Shaping a minibinder against an acyl-ACP thioesterase

The target is an acyl-ACP thioesterase from Faecalibacterium, possibly one domain of it: MDYPSFYTEQITLQEGDVDYRGLMRPSALLRHAEHMATAHAVTLGMDKAFYSQRNLVYLVGRQAFRFVRVPAMYDKVVLVTYPERNRRGANKRVMVMRTPEGEELAWVDTRWTLVDTTCAKIVRHVPEEIDHHWNPEVEWELSQLVPKAETLTPAGIRKAGYSVCDTNRHINNAAYLDVACDALPLALLDQGPIRSAAIKYHRQVPMGEEMELFYGPAAGKDGDGWYVMGRREDKAAFELFCQF

The starting design is a 66-residue helical minibinder: MKKPLTLEEVIKLYKKSGDEPVVKAIIKLFGITLTEFEQHVQNAFKKDPKGFTMEKALKSLKKQLK

Folding the sequences together gives this model.
């Protein structure tokens, strides 16, 4: 059976997709990227039950995004997701967001890892039934590096409450962007929307648990920005670098 | 100057190398946007997932634009 190596939807941004400026929030961009990946897989019969029956799961270890221009509430946008061919259990997937006229607005570069749930190890030889002939190389790419701050400012304790957890009963990967924004001083957020970020996911934060938040200035390859991290049981749960 | 690829040549390229190299050739051949192409292909797949091929989708696109 043949199939397209992309999946597309047109959406209208809703009030829940935007922040206090009326501009698309980073967590919404990442939530839509997650949806597009899932919807693409479902069109091929690869839903959650398909993977669980095979003792497999895809996990996100890192992702990054960049806005060329941040769309506003009620803007119509076209989303397209492009999976790259799996390499030794690793899979790059890019979502591109465009205006209906074709102007590129943003993209999300997500790094997925296929894991065997019986032994918690990366599956390096992908089973034939999920080894799809996807794109050998996807054109868009973003740095996955998270430059660290030398000096950290404490930003309080964050509980993994109802609003940030998903059906897996831990903080949703996209929700960490809202957690990070809540940790940053409002004066920084008021400079303008976050235009880019890279995030590394180290450990899940189960619903009901807490983490300590910290932030500080950091130097990235393409300029200065801000580092945010969450710590649980003396280890990093996530690390993020963002630029305005 | 290099001639545009024919539909048959585009189909051969797709079978050999996958979607990416073909997309640019298709946009040029049909004079359509990337969005229009991708929506056409997805609609063709949704209508007949079991019978879908990129070759059929490209041939149906050619018919539409005549």
């Amino acid at each position: 059976m043949d199939y397209p190596s992309f999946y597309t939807e047109q959406i209208t941004l809703q009030e829940g997709d935007v922040d206090y400026r009326g501009l698309m929030r980073p967590s919404a961009l990442l939530r839509h990227a997650e949806h597009m990946a899932t919807a693409h897989a479902v069109t091929l019969g690869m839903d959650k039950a398909f993977y669980s029956q095979r003792n497999l799961v895809y996990l996100v270890g890192r992702q990054a995004f960049r806005f060329v221009r941040v769309p506003a509430m009620y803007d119509k946008v076209v989303l397209v997701t492009y999976p790259e061919r799996n390499r030794r259990g690793a899979n790059k997937r890019v979502m591109v967001m465009r205006t209906p006229e074709g102007e590129e607005l943003a993209w999300v570069d997500t790094r997925w890892t296929l894991v065997d749930t019986t032994c918690a190890k990366i599956v390096r030889h992908v089973p034939e039934e999920i080894d799809h002939h996807w794109n050998p190389e996807v054109e868009w790419e973003l740095s996955q590096l998270v430059p660290k701050a030398e000096t950290l400012t404490p930003a309080g304790i964050r509980k993994a409450g109802y609003s940030v957890c998903d059906t897996n009963r831990h903080i949703n990967n996209a929700a960490y962007l809202d957690v990070a924004c809540d940790a940053l001083p409002l004066a920084l957020l008021d400079q303008g929307p976050i235009r880019s970020a890279a995030i590394k996911y180290h450990r899940q934060v189960p619903m009901g648990e807490e983490m300590e938040l910290f932030y500080g200035p950091a130097a990235g390859k393409d300029g200065d920005g801000w580092y945010v991290m969450g710590r649980r049981e003396d280890k990093a749960a996530f690390e993020l670098f963002c630029q305005f | 100057m290099k001639k545009p690829l024919t539909l048959e040549e585009v189909i051969k390229l797709y079978k050999k190398s996958g979607d990416e190299p073909v997309v640019k050739a298709i946009i040029k051949l049909f004079g359509i946007t990337l969005t229009e192409f991708e929506q056409h292909v997805q609609n063709a797949f949704k209508k007949d997932p079991k019978g879908f091929t990129m070759e059929k989708a490209l041939k149906s696109l050619k018919k539409q634009l005549k």

The site includes the target's N-terminal stretch from D2 to T8, helix residues T43 and L44, and a strand surface bearing V78, V80 and Y82. Binder helix 3 lies across it, with further contacts from helix 2, a loop and helix 4. All structures and outcomes here are computed, not measured. Each round makes one or more swaps in the parent, the best binder so far.

1. K24R with F45M is predicted to be deleterious. In the parent, K24 has no steady partner, while F45 on helix 3 rests against target Y3, P4, T43 and L44. The variant cannot be placed on the target with confidence. A flexible methionine may fill this patch less well than a flat ring, although the two swaps are not separated.

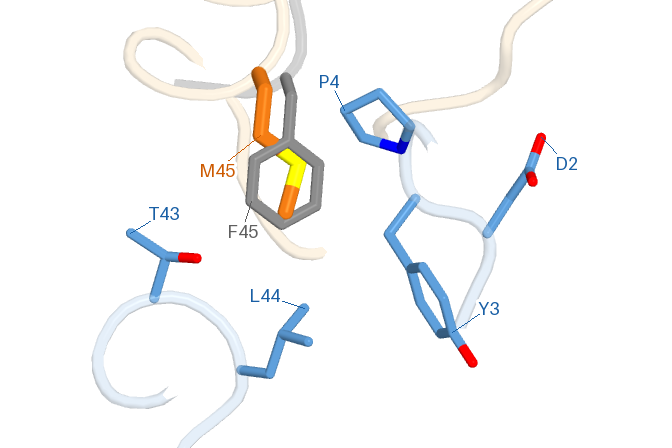
F45M near target D2, Y3, P4, T43 and L44, with the old side chain gray, the new one orange and target residues blue. Throughout, dashed lines are the polar contacts of just the one model drawn; the text follows the consensus of the predictions, so the two can differ.

2. K12E, L34E, Q42L and F45W together give a large predicted loss. No reliable binding mode emerges. Binder K12 makes no lasting contact and L34 only grazes target Y82 and R98, but Q42 lies against target Y7 and T8 and hydrogen-bonds to the T8 backbone. Leucine cannot make that bond, and tryptophan may crowd the space around position 45. Any of the swaps could contribute.

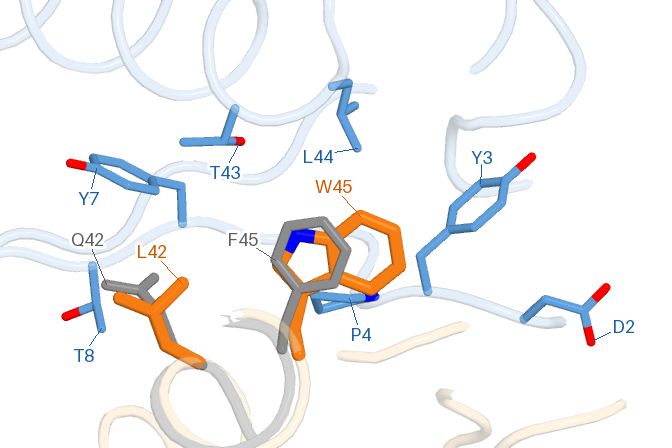
F45W and Q42L with target D2, Y3, P4, Y7, T8, T43 and L44.

3. Combining E38W and Q42F ranks far worse. The parent's E38, midway along helix 3, sits against target F6, V80 and Y82 and hydrogen-bonds to Y82. The variant has no dependable pose. Bulky rings probably cannot reproduce the hydrogen bonds of E38 and Q42: even a surface rich in aromatics has polar groups to satisfy.

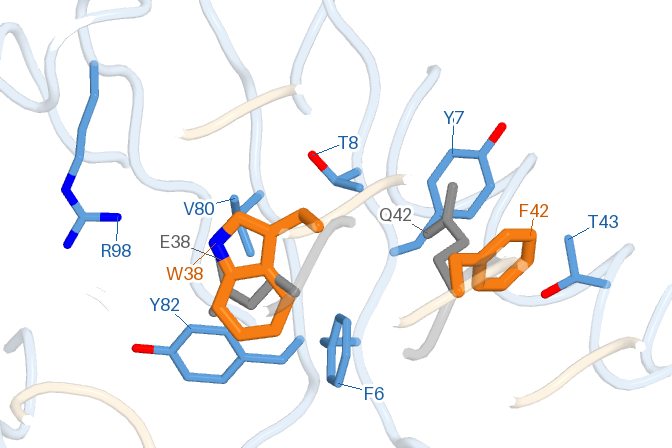
E38W and Q42F with target F6, Y7, T8, T43, V80, Y82 and R98.

4. Q42V alone is predicted to diminish binding sharply. The binder's placement becomes uncertain, and here a single swap is responsible. Valine is short, has no amide to offer the target's T8 backbone, and favors helices less than glutamine does. The likely lesson is that this position needs both reach and a polar tip.

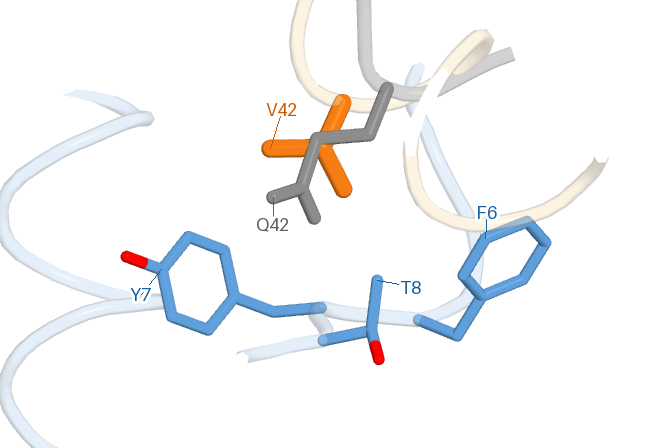
Q42V beside target F6, Y7 and T8.

5. The set D19L, K24H, F45Q and F52H is predicted to be very damaging. In the parent, D19 on helix 2 hydrogen-bonds to target S5, and loop residue F52 covers target D2, Y3 and P4. No convincing complex is found for the variant. Making both phenylalanines more polar plausibly weakens the packing around target Y3 and P4, but the blame cannot be divided.

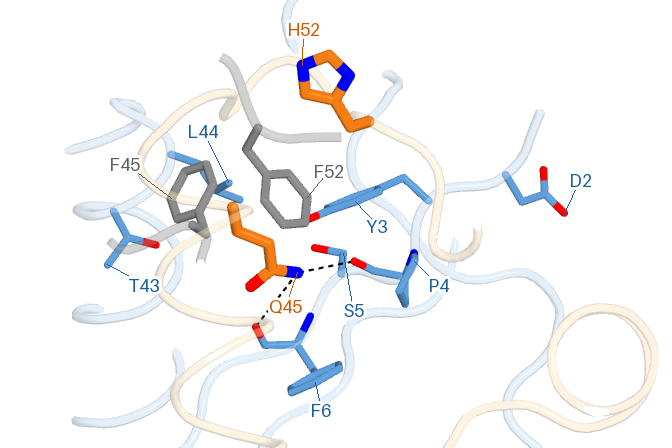
F45Q and F52H with target D2, Y3, P4, S5, F6, T43 and L44.

6. L34F brings a large predicted loss. Binder L34, early in helix 3, only brushes target Y82 and R98, yet with phenylalanine there the model finds no settled pose. Such light contacts do not explain the result. The ring may be too large for the gap, or may disturb the binder's own packing.

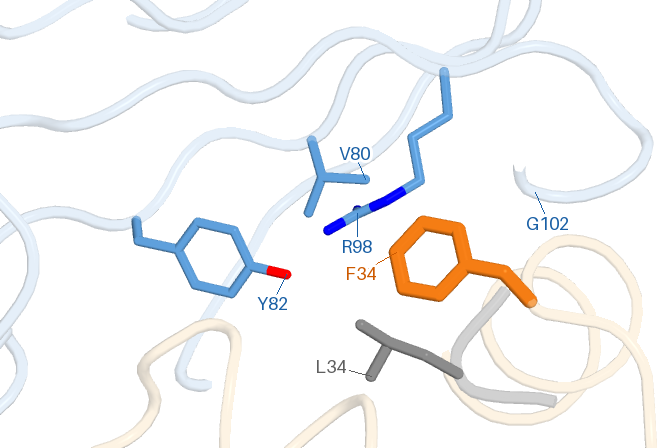
L34F near target V80, Y82, R98 and G102.

7. With L34I and Q42E, the design ranks far worse. Its position on the target is again unresolved. Isoleucine keeps position 34 aliphatic and similar in size. Glutamate keeps the shape of glutamine but adds a charge and loses the hydrogen-bond donor, which may spoil the link to the target's T8 backbone.

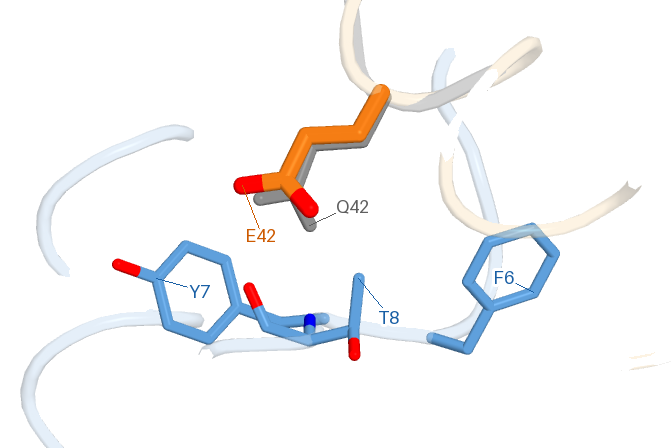
Q42E, with the variant laid onto the parent's pose, beside target F6, Y7 and T8.

8. V41M plus F52V is predicted to be strongly deleterious. The parent's V41 on helix 3 meets target P4 and F6, and F52 spans target D2 to P4. The variant yields no trustworthy pose. Methionine may overfill a snug spot while valine leaves the N-terminal stretch uncovered, and either could be enough.

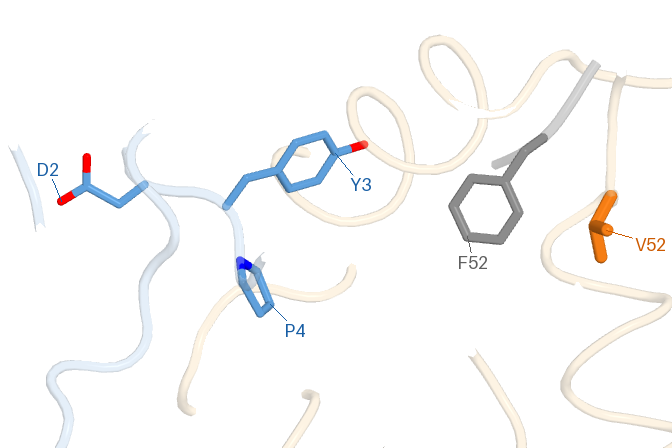
F52V beside target D2, Y3 and P4.

9. V22A with T35V is predicted to be beneficial. Position 22 on helix 2 has no regular target contact in either form. At 35 on helix 3, valine rests on target V78 as threonine does, with a methyl in place of the hydroxyl, which may suit that nonpolar partner better. Binder D19 loses its bond to the target's S5 backbone. Neither swap is isolated, and both enter the new parent.

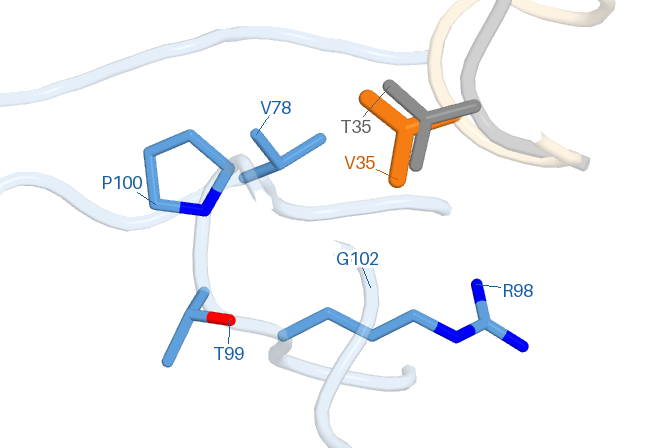
T35V with target V78, R98, T99, P100 and G102.

10. P49Y and K50M are predicted to diminish binding greatly. Both loop residues only skim target M1, with P49 also near D2, so direct contacts hardly account for the lack of a confident pose afterward. Perhaps proline shapes the loop that presents binder F52.

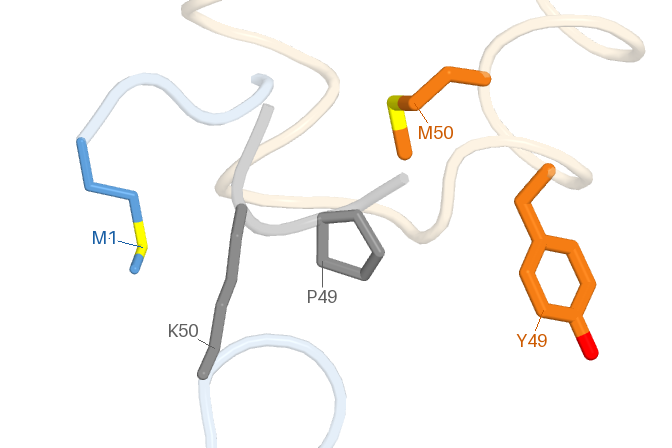
P49Y and K50M, with the variant laid onto the parent's pose, near target M1.

11. D19F, E20I, L34I and F45Y together give a predicted gain. On helix 2, F19 gives up the hydrogen bond to target S5 and packs against F6 and Y82. I20 removes a negative charge near target E139 and contacts Y82 and N135. On helix 3, I34 and V35 now lean on target R98, while Y45 keeps only target P4 of its former partners and E38 loses target V80. More nonpolar packing and less repulsion are plausible causes, but credit belongs to the set, which is carried forward. The presence of L34I here also points to Q42E as the likelier problem in round 7.

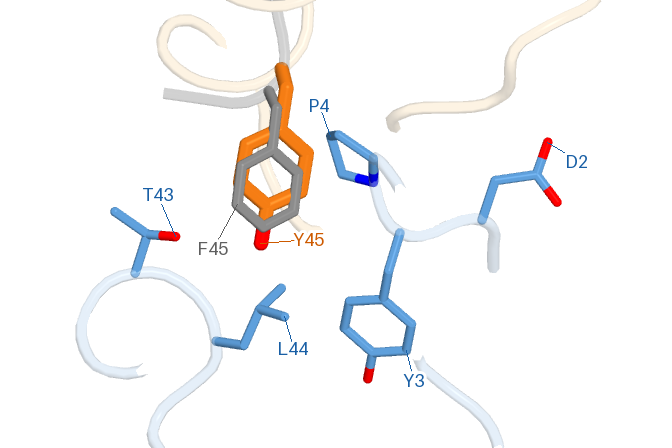
F45Y with target D2, Y3, P4, T43 and L44.

12. A25E ranks far worse. Neither residue at this helix 2 position has a stable contact with the target. Elsewhere, binder I20 picks up target W140 and E38 stops packing against target Y82. These shifts do not clearly explain so large an effect; a longer, charged side chain may upset how the binder's helices fit together.

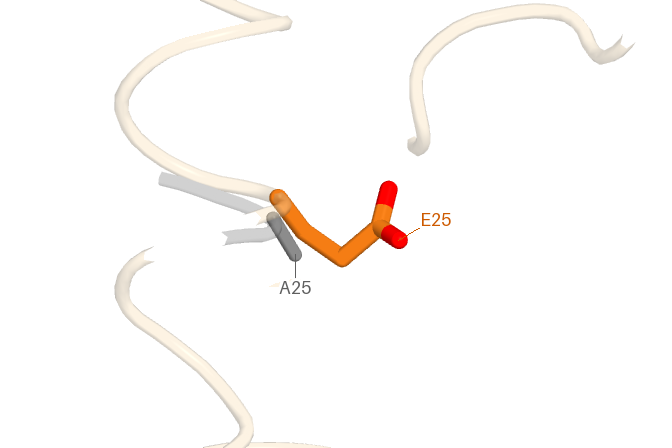
A25E, with no target residue close enough to be drawn.

13. V35S with Q42S is predicted to be highly damaging. In the parent, V35 touches target V78 and R98, and Q42 reaches Y7 and T8. The variant cannot be positioned reliably. Serine offers little nonpolar surface at 35 and, though polar, is probably too short at 42 to reach the target backbone.

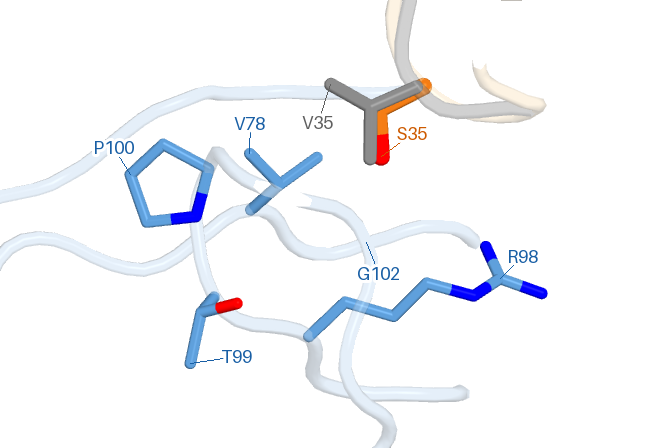
V35S with target V78, R98, T99, P100 and G102.

14. V41E alone produces a large predicted loss. The parent's valine lies against the ring of target F6, and with glutamate no clear binding mode remains. Burying a carboxylate against a nonpolar ring strips away its water without supplying a partner, a likely cost here.

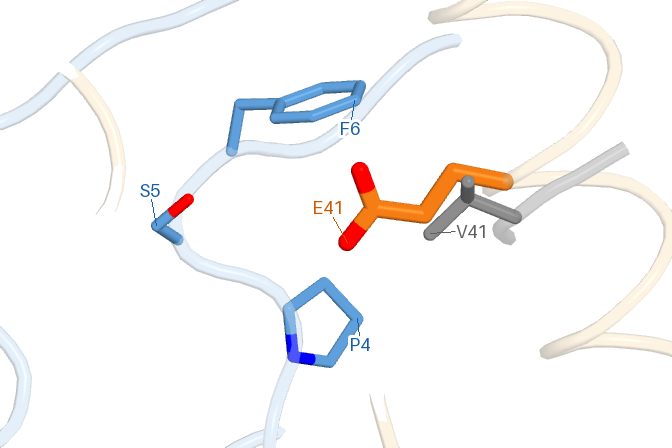
V41E beside target P4, S5 and F6.

15. The pair K24R and F52K ranks far worse. In this parent, K24 forms a salt bridge with target E139, and F52 lies over target D2 and P4. The variant's pose is uncertain. Arginine preserves the charge at 24, whereas lysine replaces a ring with a charged chain, so suspicion falls more on position 52. Still, K24R is not tested alone.

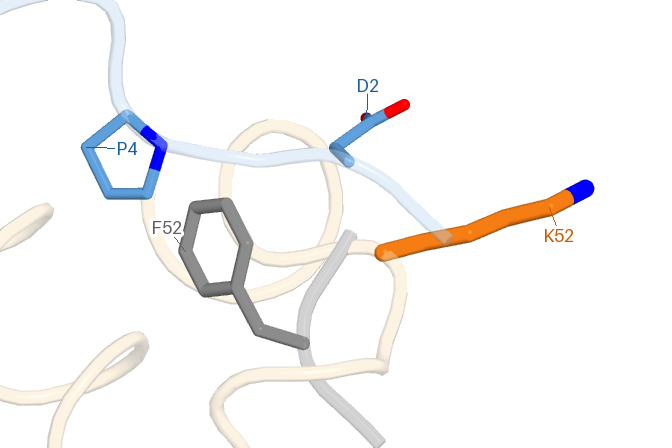
F52K, with the variant laid onto the parent's pose, beside target D2 and P4.

16. H40F is predicted to be advantageous. Position 40 is on helix 3 but has no persistent target contact before or after, so the interface offers no explanation. Phenylalanine might pack better within the binder and steady this helix. The swap joins the parent.

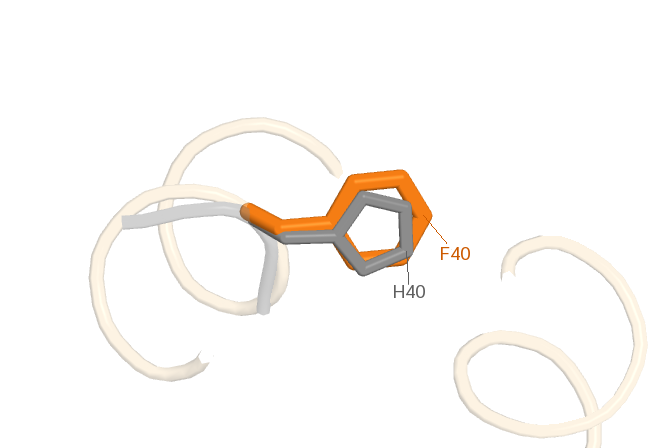
H40F, with no target residue near enough to be shown.

17. V23A and I27V are predicted to boost binding greatly. Both shorten helix 2 side chains, and neither position engages the target steadily. The changes appear elsewhere: binder K24 regains its salt bridge with target E139, Q42 adds target F6, and Y45 adds target L44. Meanwhile V41 releases target P4, and Y45 and F52 release target Y3. Smaller side chains may let the helices settle into a better fit. Both swaps are kept.

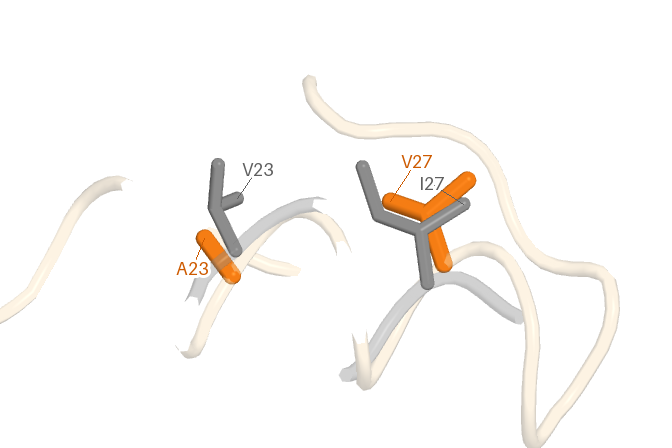
V23A and I27V, with no target residue close enough to be drawn.

18. K12E, F19D, I34P and K46R are predicted to be strongly deleterious. D19 hydrogen-bonds to target S5 and, through its backbone, N135; it still touches F6 but loses Y82. P34 only grazes target R98, and contacts at 12 and 46 are unchanged. Binder E38 gains a salt bridge with target R98, but Q42 loses target F6 and F52 loses its backbone bond to target D2. New polar contacts evidently guarantee nothing. Lost packing or a proline in helix 3 may outweigh them, and the parent stands.

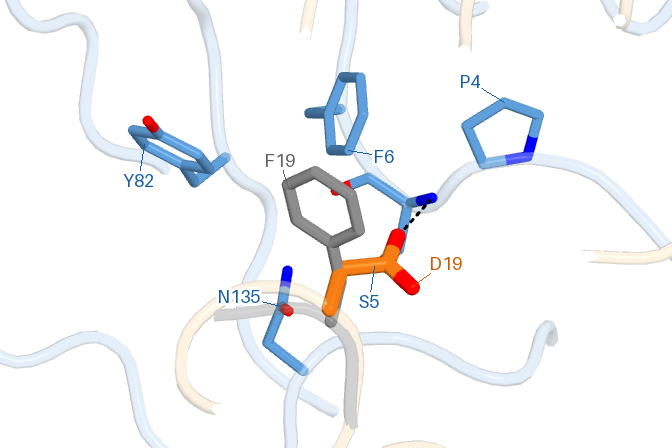
F19D with target P4, S5, F6, Y82 and N135.

The best design is the product of round 17, carrying D19F, E20I, V22A, V23A, I27V, L34I, T35V, H40F and F45Y. It ranks far better than the start, and its interface is predicted with confidence.

Its sequence is: MKKPLTLEEVIKLYKKSGFIPAAKAIVKLFGITIVEFEQFVQNAYKKDPKGFTMEKALKSLKKQLK

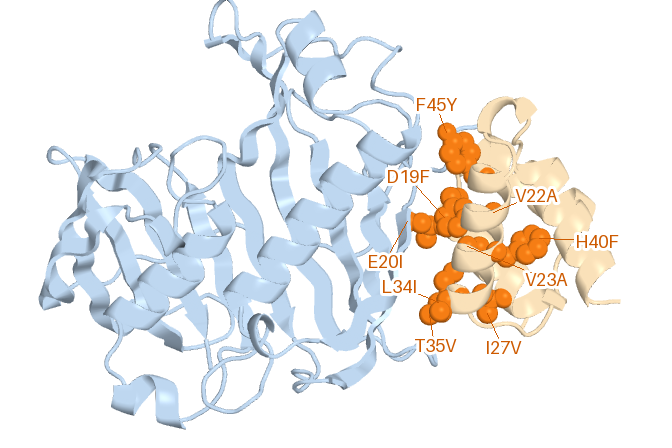
The whole final complex, with the target pale blue, the binder pale orange and side chains that differ from the start as orange spheres.

The predictions favor a binder whose helix 3 combines nonpolar packing with well-placed hydrogen bonds. Glutamine at 42 reaches the target's T8 backbone, and a compact hydrophobe at 41 meets target F6; single swaps support both choices. Glutamate at 38 bonds to target Y82, and branched aliphatic residues at 34 and 35 cover target R98 and V78.

Around that core, the evidence comes from combined swaps. It favors aromatic rings at 45, against target P4, T43 and L44, and at 52, against target D2 and P4, with the backbones of binder F52 and M54 also holding D2. On helix 2 it favors a ring at 19 and an aliphatic residue at 20 near target Y82, while the retained lysine at 24 pairs with target E139. Away from the interface, phenylalanine at 40 and the smaller pair at 23 and 27 rank better.

The predictions disfavor replacing Q42, putting glutamate at 25 or 41, and placing phenylalanine at 34. With less certainty, they also argue against giving up the hydrophobic rings at 45 and 52, enlarging 45 to tryptophan, or altering the loop at 49 and 50.